# Minibinder variants against 4-hydroxybenzoyl-CoA thioesterase

An arginine projecting from a helix marked this site on 4-hydroxybenzoyl-CoA thioesterase from Hyphomicrobiales. Beside it lay a small nonpolar patch, polar loops and an exposed strand edge.

Target sequence: MSVQPLTTYVGVAHPWMCDTMGHMNVRHYAAIFDDASFQLLGHIVGPEAQSETGRGWADVRSEVEYKHETEAGALITIRSRVIKLGRSSVTFEQIMSGTLDGIVHAVNRTTTVRFDLEARAAIALEPDARARAEALLSSNEPARADQSA

Starting minibinder, 87 residues: SSELEGYALKKVKEFVYTLMEILDRGKTFDEVADIVSALIREMKGKPVTLVQERDEDGNPYFEIRLGDNVLRIENKDGVRRVRQFRR

Predicted structure:
């Protein structure tokens, strides 16, 4: 079975997130993608490691493509996948789409590094986290409109 | 059309120089978000990409991408510059 993206956010573009023209501001895209990244990375590290306070992630590159404005009241869904793994790093892709029509609004591609907060240094992905990340690793094909949402 | 691309690129350049002025004053994310949001509206559906990264020397840079055109705001050796290139 091919790897399926993980649904990491479902929500609505509230009017207070939008400017006077009724379009969602970039700051709210950023906040929503950040929430979605916590869902994805939490899935990767797992329930026991997620509660540990000594480890985190450090973003080293972010790339956000804004493709379609998000109107006030829009229902939005983010689906996430892993597109590259290093020893200490995960590169993931998050696609924000209209929940009802599948139109892609924005795509985030971020590279983050597993990080020891006390030592302030990168560390290797834990074996279980690596295994879960590998299970989400896709072939670099974009998510297809006909597969889910 | 080449007229639409020329206009879009001109608008992107205007937004990039405005962003550089904000960064020179000590940036806030709210100011950056507002500028990028206005740029997205001006592009009328043409995709706009924002990239944030550090170069080989650890210096932060921003890029605004419109198609293959890249406008990069970098701070190197204490000098902030806008560079334009194609990727």
């Amino acid at each position: 079975m091919s790897v399926q993206p993980l649904t990491t956010y479902v929500g609505v573009a509230h009017p207070w997130m939008c400017d006077t023209m009724g379009h969602m501001n970039v700051r709210h895209y950023a906040a929503i993608f950040d929430d979605a990244s916590f869902q994805l990375l939490g899935h990767i590290v797992g329930p026991e490691a997620q509660s540990e306070t000594g480890r985190g992630w450090a973003d080293v590159r972010s790339e956000v493509e804004y493709k379609h404005e998000t109107e006030a009241g829009a229902l939005i869904t983010i689906r996430s996948r892993v597109i590259k793994l290093g020893r200490s790093s995960v590169t993931f892709e998050q696609i924000m789409s209209g929940t009802l029509d599948g139109i892609v609004h924005a795509v985030n591609r971020t590279t983050t590094v597993r990080f020891d907060l006390e030592a302030r240094a990168a560390i290797a992905l834990e074996p279980d986290a690596r295994a879960r990340a590998e299970a989400l690793l896709s072939s670099n094909e974009p998510a297809r409109a006909d597969q889910s949402a | 059309s080449s007229e639409l691309e020329g206009y879009a690129l001109k608008k992107v350049k205007e937004f990039v120089y405005t962003l550089m002025e904000i960064l020179d004053r000590g940036k806030t994310f709210d100011e950056v978000a507002d500028i990028v949001s206005a740029l997205i509206r001006e592009m009328k559906g043409k995709p706009v990409t924002l990239v944030q990264e550090r170069d080989e020397d650890g210096n932060p840079y921003f890029e605004i991408r419109l198609g293959d055109n890249v406008l990069r705001i970098e701070n190197k050796d204490g000098v902030r510059r806008v560079r334009q290139f194609r990727r």

Every structure and binding outcome here was computed, and none came from an experiment.

In the starting design, binder helix 2 met that arginine, target R27, and its neighbours N25 and V26. Binder strand 1 paired with the backbone of target S62, V64 and Y66. Each design was made from the best one so far, called the reference, and compared with it. Residues belong to the binder unless marked as the target's.

## 1. F29W and D34T

Per the prediction, F29W with D34T appeared to compromise binding. On helix 2, F29 had rested against target R27 and A30, while D34 had hydrogen-bonded to target N25 and formed a salt bridge with target R27. The variant could not be placed reliably. Lost charge or a bulkier ring may have been responsible, and the start remained the reference.

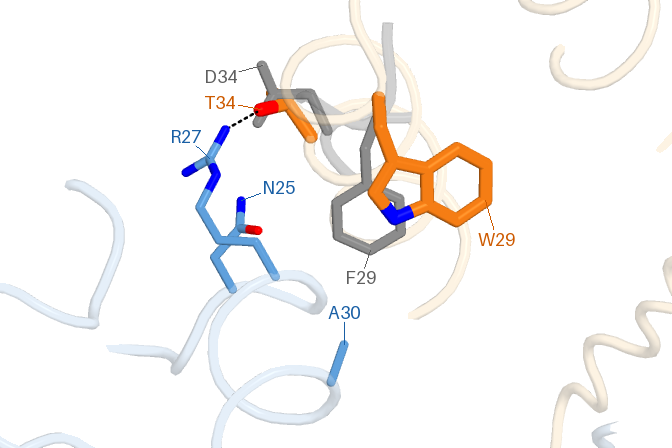
D34T and F29W near target N25, R27 and A30, with old side chains gray, new ones orange and target residues blue. Only one of the repeated predictions is pictured each time, with dashes for its possible hydrogen bonds; only those that persist from model to model count as bonds in the text.

## 2. L50T and E53D

For L50T with E53D, the model expected binding to rise sharply. Both strand 1 positions kept their contacts: a backbone hydrogen bond from 50 to target V64, and packing and a salt bridge from 53 to target R61. Loop residue P47 eased away from target E65. Threonine suits strands and aspartate holds its charge on a shorter arm, but the contacts did not explain the gain. This design became the reference.

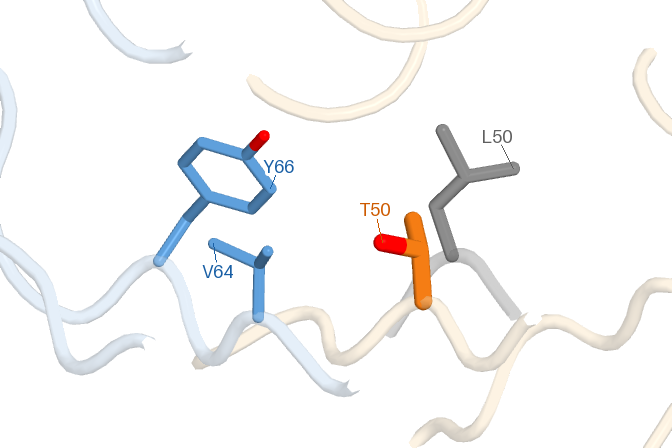
L50T beside target V64 and Y66.

## 3. F15E, I40M and R41K

Taken together, F15E, I40M and R41K appeared to favor predicted binding. On helix 2, M40 still lay against target Y66 and E69, and K41 still bridged to target D19 and touched target M21. Position 15, on helix 1, stayed outside the interface. V36 gained packing with target Y66, while S37 lost its packing with target N25. No single substitution could be credited, and all three were carried forward.

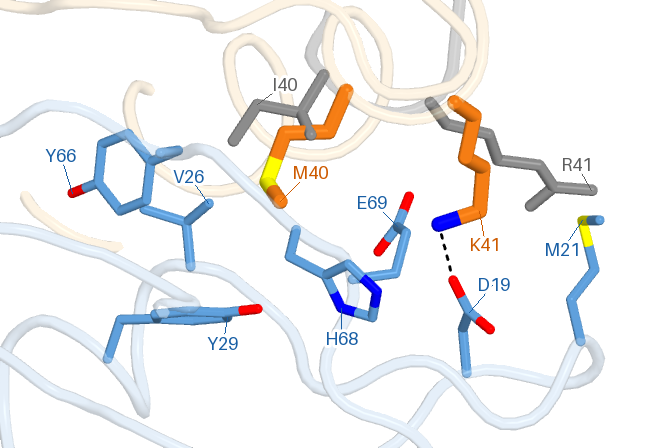
I40M and R41K among target D19, M21, Y66 and E69.

## 4. F29M, K41R and P47G

On F29M, K41R and P47G, the prediction was that binding went down steeply. Position 29 had no lasting target contact in either model. R41 kept lysine's partners and added a backbone hydrogen bond with target E69, G47 only grazed target Y66, and D30 lost packing with target R27. Glycine may have loosened the loop before strand 1, though the cause was unclear. The reference stood.

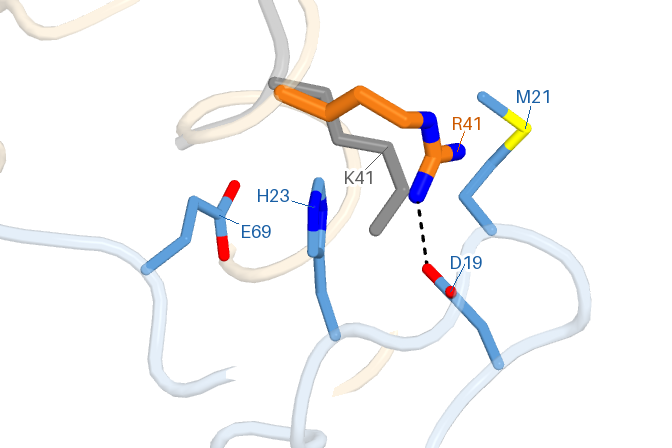
K41R near target D19, M21, H23 and E69.

## 5. A33K, V51I and Q52L

With A33K, V51I and Q52L in place, modelled binding fell sharply. On strand 1, I51 still touched target E63 and L52 still paired with target S62. On helix 2, K33 reached beyond target V26 and R27 to A30, while hydrogen bonds from D30 to target R27 and S37 to target N25 disappeared. Lysine plausibly crowded a space suited to alanine, bringing positive charge beside the arginine. None was kept.

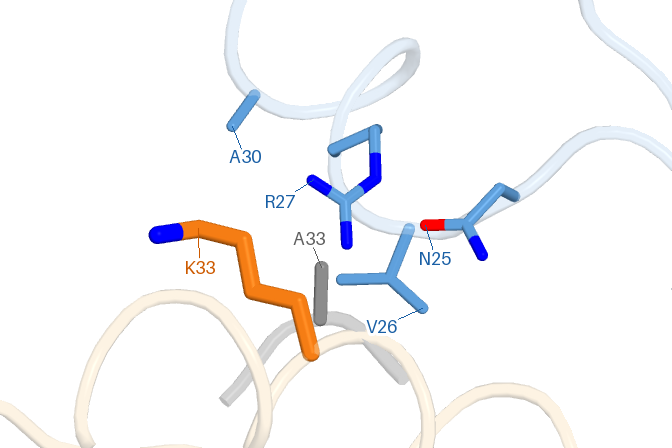
A33K beside target N25, V26, R27 and A30.

## 6. K41R and T50L

After K41R and T50L, the binder was predicted to hold the target far more loosely than the reference did. R41 kept the salt bridge to target D19 but left target M21, and L50 kept the backbone bond to target V64. P47 gained packing with target E65 and K67, and R65, on strand 2, bridged to target E63. These mostly added contacts did not account for the drop. Design 3 remained the reference.

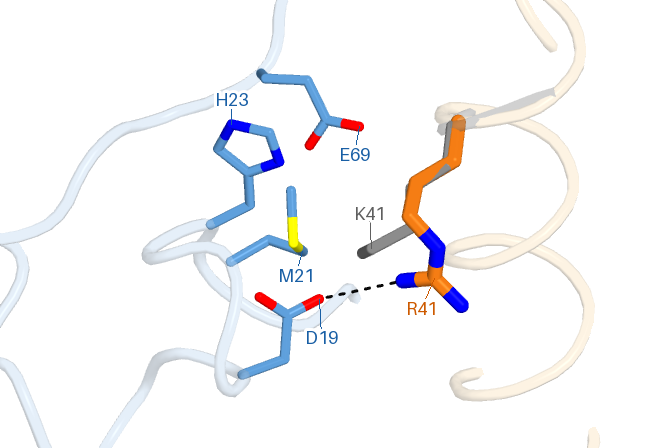
K41R with target D19, M21, H23 and E69.

## 7. L4E, T50L and R54K

Per the model, L4E, T50L and R54K appeared to compromise binding. Position 4, on helix 1, lay outside the interface. On strand 1, L50 kept its pairing with target V64, and K54 lost arginine's faint touch on target V60. P47 gained packing with target K67, while D30 lost it with target R27. T50L, shared with design 6, was a possible cause but was not isolated. The reference was unchanged.

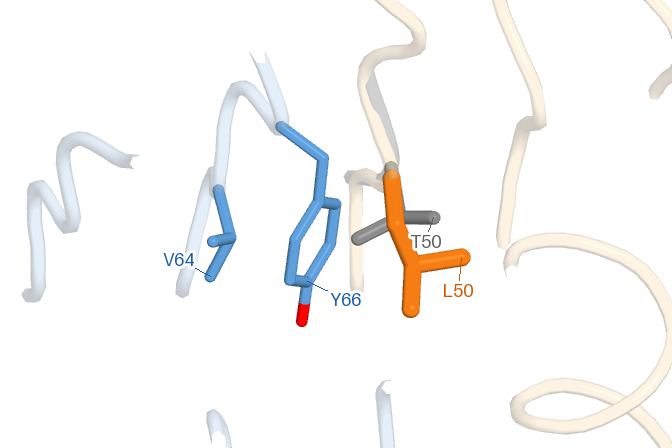
T50L beside target V64 and Y66.

## 8. F29L, K41L and V48A

For F29L, K41L and V48A, the model expected binding to fall a long way. L41 still touched target M21 but, being uncharged, lost the salt bridge to target D19. A48, on strand 1, kept its backbone bond to target Y66, and position 29 remained without steady contact. The missing charge pair was the most visible explanation, although alanine also supports strands less well than valine. All were dropped.

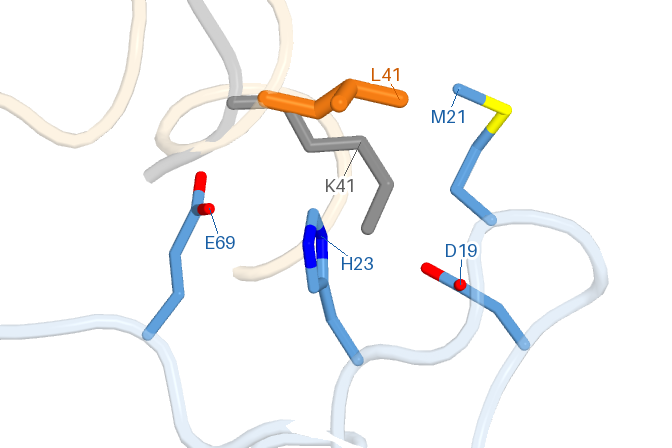
K41L near target D19, M21, H23 and E69.

## 9. K13E, M43Y and N75A

As a set, K13E, M43Y and N75A appeared to disfavor computed binding. These positions, on helix 1, helix 2 and strand 3 respectively, had no regular target contact before or after. P47 gained packing with target E65 and K67, so the interface offered no explanation. An effect on the binder's own fold was possible. The reference stood.

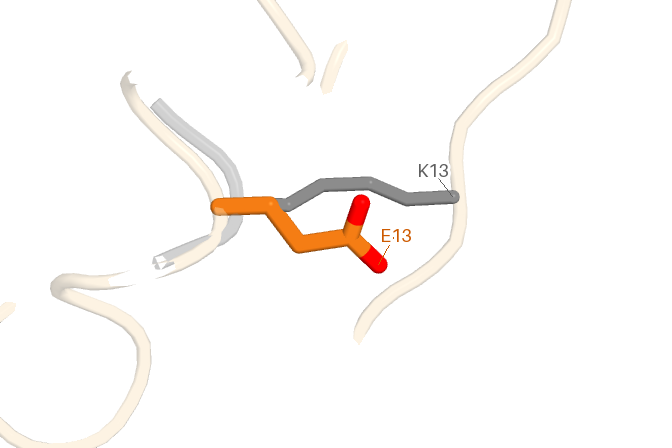
K13E, with no target residue close enough to draw.

## 10. K27L, K41R and T50L

On K27L, K41R and T50L, the prediction was that binding went up. R41 kept its bridge to target D19 and traded contact with target M21 for a backbone hydrogen bond with target E69. L50 stayed paired with target V64, and R65 bridged to target E63.

Design 6 differed only in lacking K27L and had fared far worse, which pointed to that loop substitution. Neither lysine nor leucine there steadily touched the target, so the effect was probably indirect, perhaps through steadying the loop before helix 2. This design became the reference, with all three substitutions.

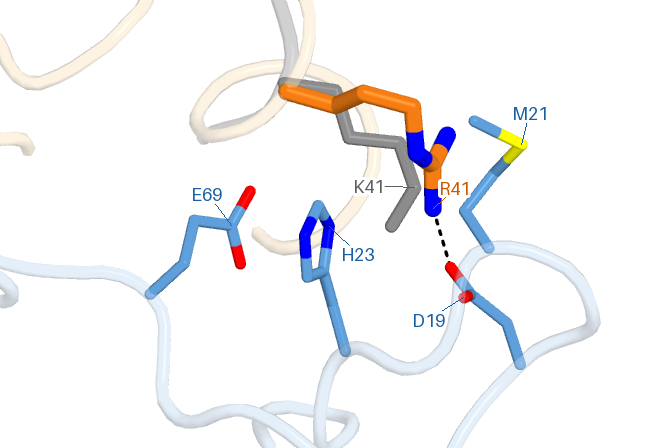
K41R among target D19, M21, H23 and E69.

## 11. F29E, T49F and R65N

With F29E, T49F and R65N in place, predicted binding fell steeply. In the reference, F29 lay against target R27 and A30, T49 on strand 1 touched target E63, and R65 bridged to that same glutamate. No dependable binding arrangement emerged for the variant. Charge on a nonpolar patch, added bulk or removal of the bridging arginine could each have contributed. None was kept.

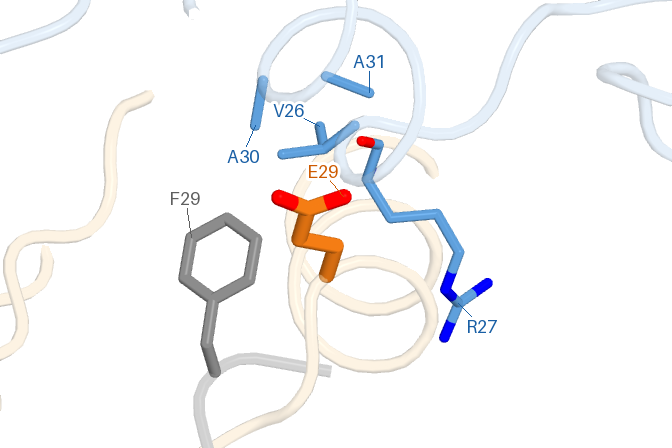
F29E near target V26, R27, A30 and A31, with the variant laid onto the earlier design's pose.

## 12. D30Q, D34W and D53M

After D30Q, D34W and D53M, the binder was expected to grip far more loosely than the reference. Helix 2 lost its salt bridges to target R27, as Q30 made no lasting contact and W34 only brushed target N25. M53 still leaned on target R61 but could not pair with its charge. The target's arginines seemed to need acidic partners, though the individual costs were not separated. The reference stood.

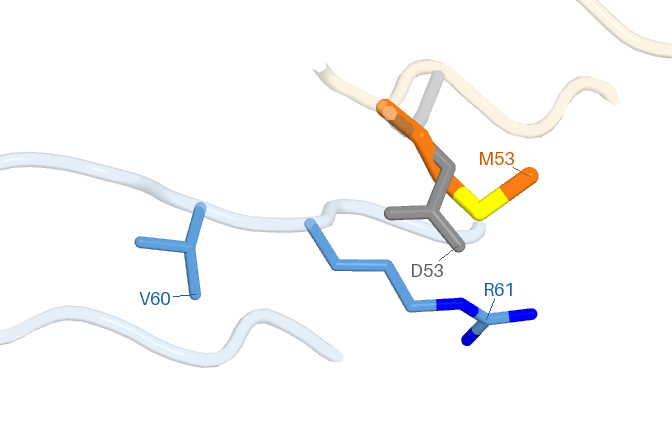
D53M beside target V60 and R61.

## 13. S37W and L50N

Per the prediction, S37W with L50N appeared to compromise binding severely. S37, on helix 2, had hydrogen-bonded to target N25 and the backbone of target V26. W37 instead spread across target D19 and H23 through V26, while D30 lost its bonds to target R27 and A33 left target V26. N50 kept the strand pairing. The large ring probably displaced the helix, and both substitutions were dropped.

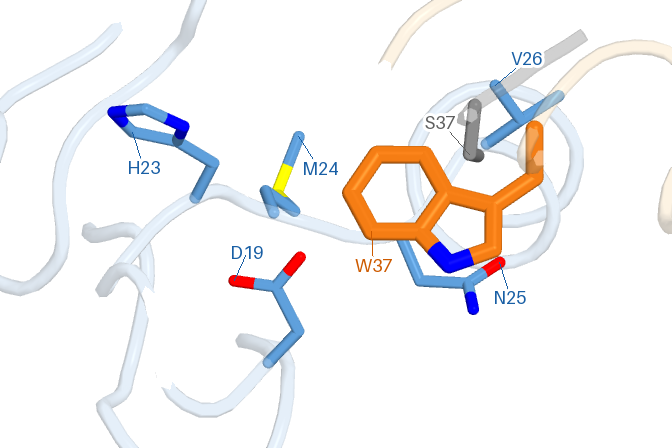
S37W against target D19, H23, M24, N25 and V26.

## 14. V36R, L50S and D53A

For V36R, L50S and D53A, the model expected binding to fall sharply. It could not place the binder with confidence. V36, on helix 2, had nestled against target V26 and Y66, a largely nonpolar spot likely to suit arginine poorly. Alanine removed the charge that had paired with target R61, and serine may have weakened the strand opposite target V64. The reference was unchanged.

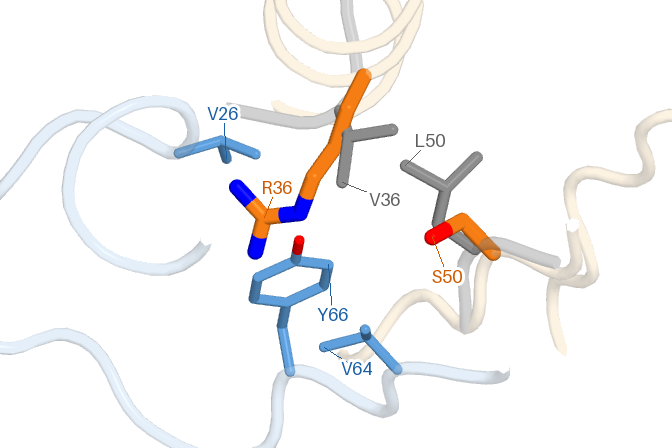
L50S and V36R near target V26, V64 and Y66.

## 15. F29L, V36A and R65Q

Taken together, F29L, V36A and R65Q appeared to disfavor modelled binding strongly. L29 touched target D34 in place of target R27 and A30, A36 kept target Y66 but lost target V26, and Q65 lost the bridge to target E63. Binder D30, D34 and S37 also lost hydrogen bonds, suggesting that smaller nonpolar side chains let helix 2 slip. None was carried forward.

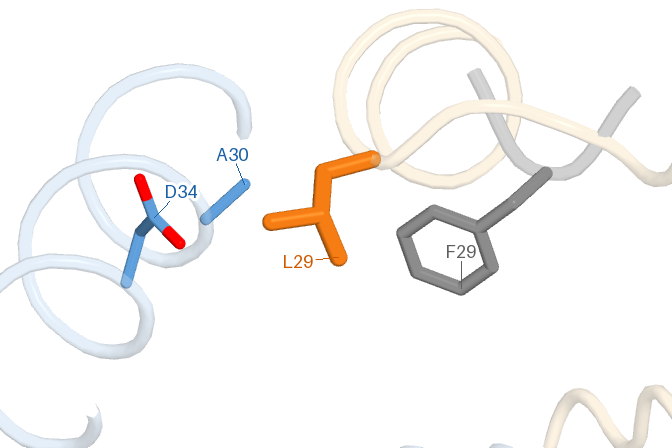
F29L near target A30 and D34, with the old binder laid onto the new pose.

## 16. A33L and L50A

On A33L with L50A, the prediction was that binding went far down. L33 touched target V26 and Y66, where alanine had touched target V26 and R27. A50 stayed paired with target V64. F29 left target A30, and D30 and R41 lost backbone hydrogen bonds. As in design 5, a larger residue at 33 seemed to disturb the helix, though it was never changed alone. The reference stood.

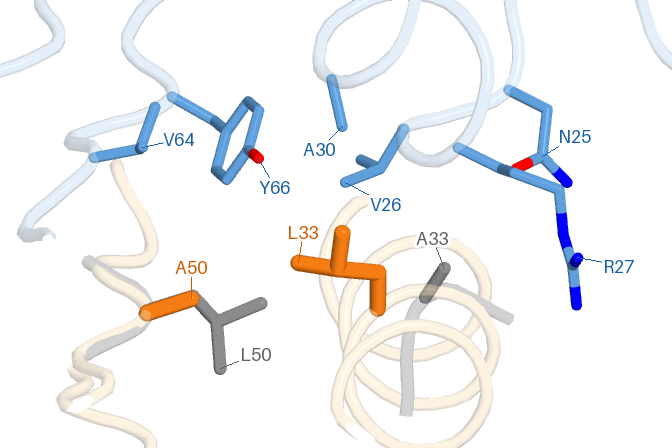
A33L and L50A among target V26, R27, V64 and Y66.

## 17. K11L, I22L and M40I

With K11L, I22L and M40I in place, computed binding stayed about level. Positions 11 and 22, on helix 1, remained outside the interface. I40 covered target Y66 and E69 as methionine had, although R41 lost its backbone bond with target E69. Either nonpolar side chain seemed adequate at 40. Design 10 remained the reference.

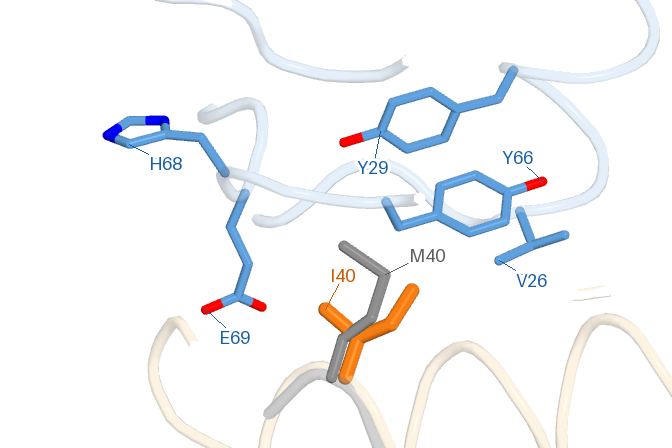
M40I near target V26, Y29, Y66, H68 and E69.

## 18. D30I, V48L and L50I

After D30I, V48L and L50I, the binder was predicted to hold on far more loosely than the reference did. I30 lost aspartate's salt bridge and backbone hydrogen bond with target R27, and R65 lost its bridge to target E63. Both strand positions kept their pairing, with L48 adding packing against target Y66. Removal of the acid at 30 was the likeliest cause. All were dropped.

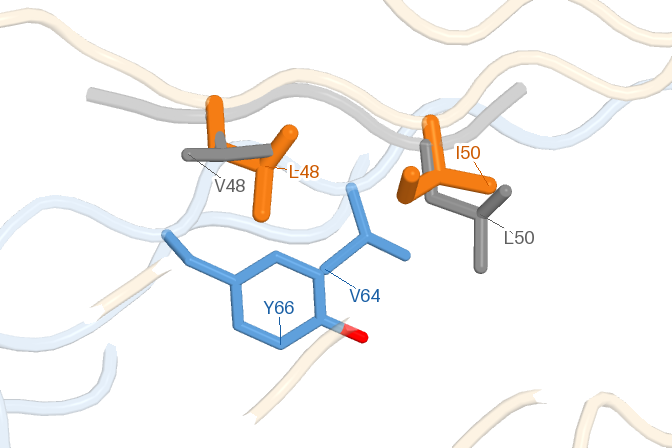
L50I and V48L beside target V64 and Y66.

## 19. G45A, P47I and T49S

Per the model, G45A, P47I and T49S appeared roughly neutral for binding. In the loop, A45 lost glycine's glancing contact with target K67, while I47 rested on target E65 and K67 as proline had. S49 touched target E65 instead of E63. This stretch seemed tolerant of such changes, and the reference was retained.

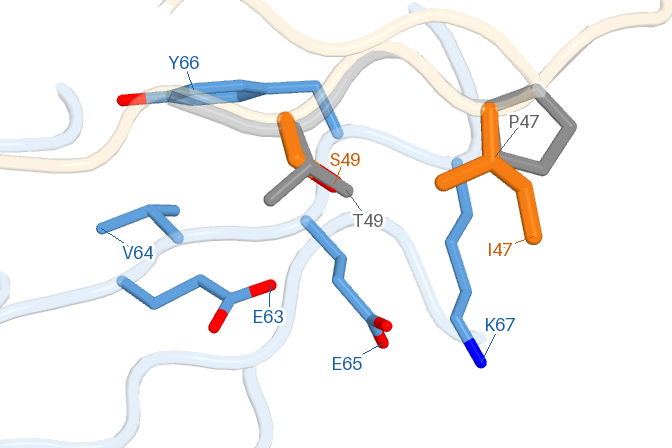
P47I and T49S along target E63 through K67.

## The best design

Design 10 was the best overall, with a confidently modelled interface and far better predicted binding than the start. Its net substitutions were F15E, K27L, I40M and E53D, since positions 41 and 50 had returned to their starting residues.

Final sequence: SSELEGYALKKVKEEVYTLMEILDRGLTFDEVADIVSALMREMKGKPVTLVQDRDEDGNPYFEIRLGDNVLRIENKDGVRRVRQFRR

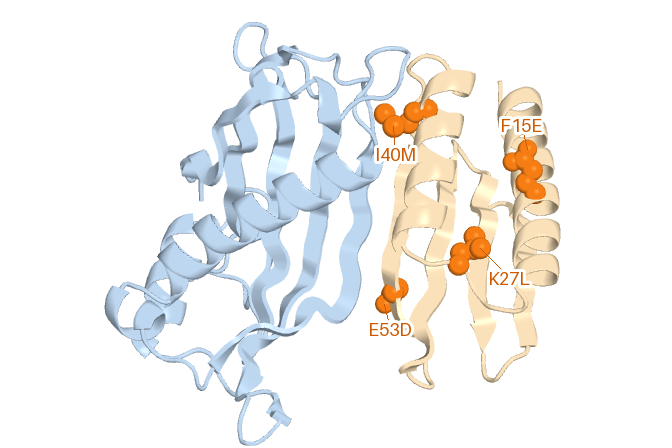
The whole final complex, with the target pale blue, the binder pale orange and side chains that differ from the start as orange spheres.

## What the predictions favored

On helix 2, the predictions favored acids at 30 and 34 facing target R27, alanine at 33, and a small hydrogen-bonding serine at 37 beside target N25. Nonpolar side chains surrounded these: phenylalanine at 29, valine at 36, and methionine or isoleucine at 40. A positive charge at 41 suited target D19.

On strand 1, positions 48, 50 and 52 paired through their backbones with target Y66, V64 and S62. The better designs carried V48, leucine or threonine at 50, and Q52, with an acid at 53 for target R61 and R65 nearby for target E63. Away from the interface, leucine was favored over lysine at 27.

Because substitutions came in groups, most cautions were inferences. The predictions argued against bulk at 33 or 37, charged or smaller residues at 29 or 36, and removing the charges that met target R27, R61 and D19.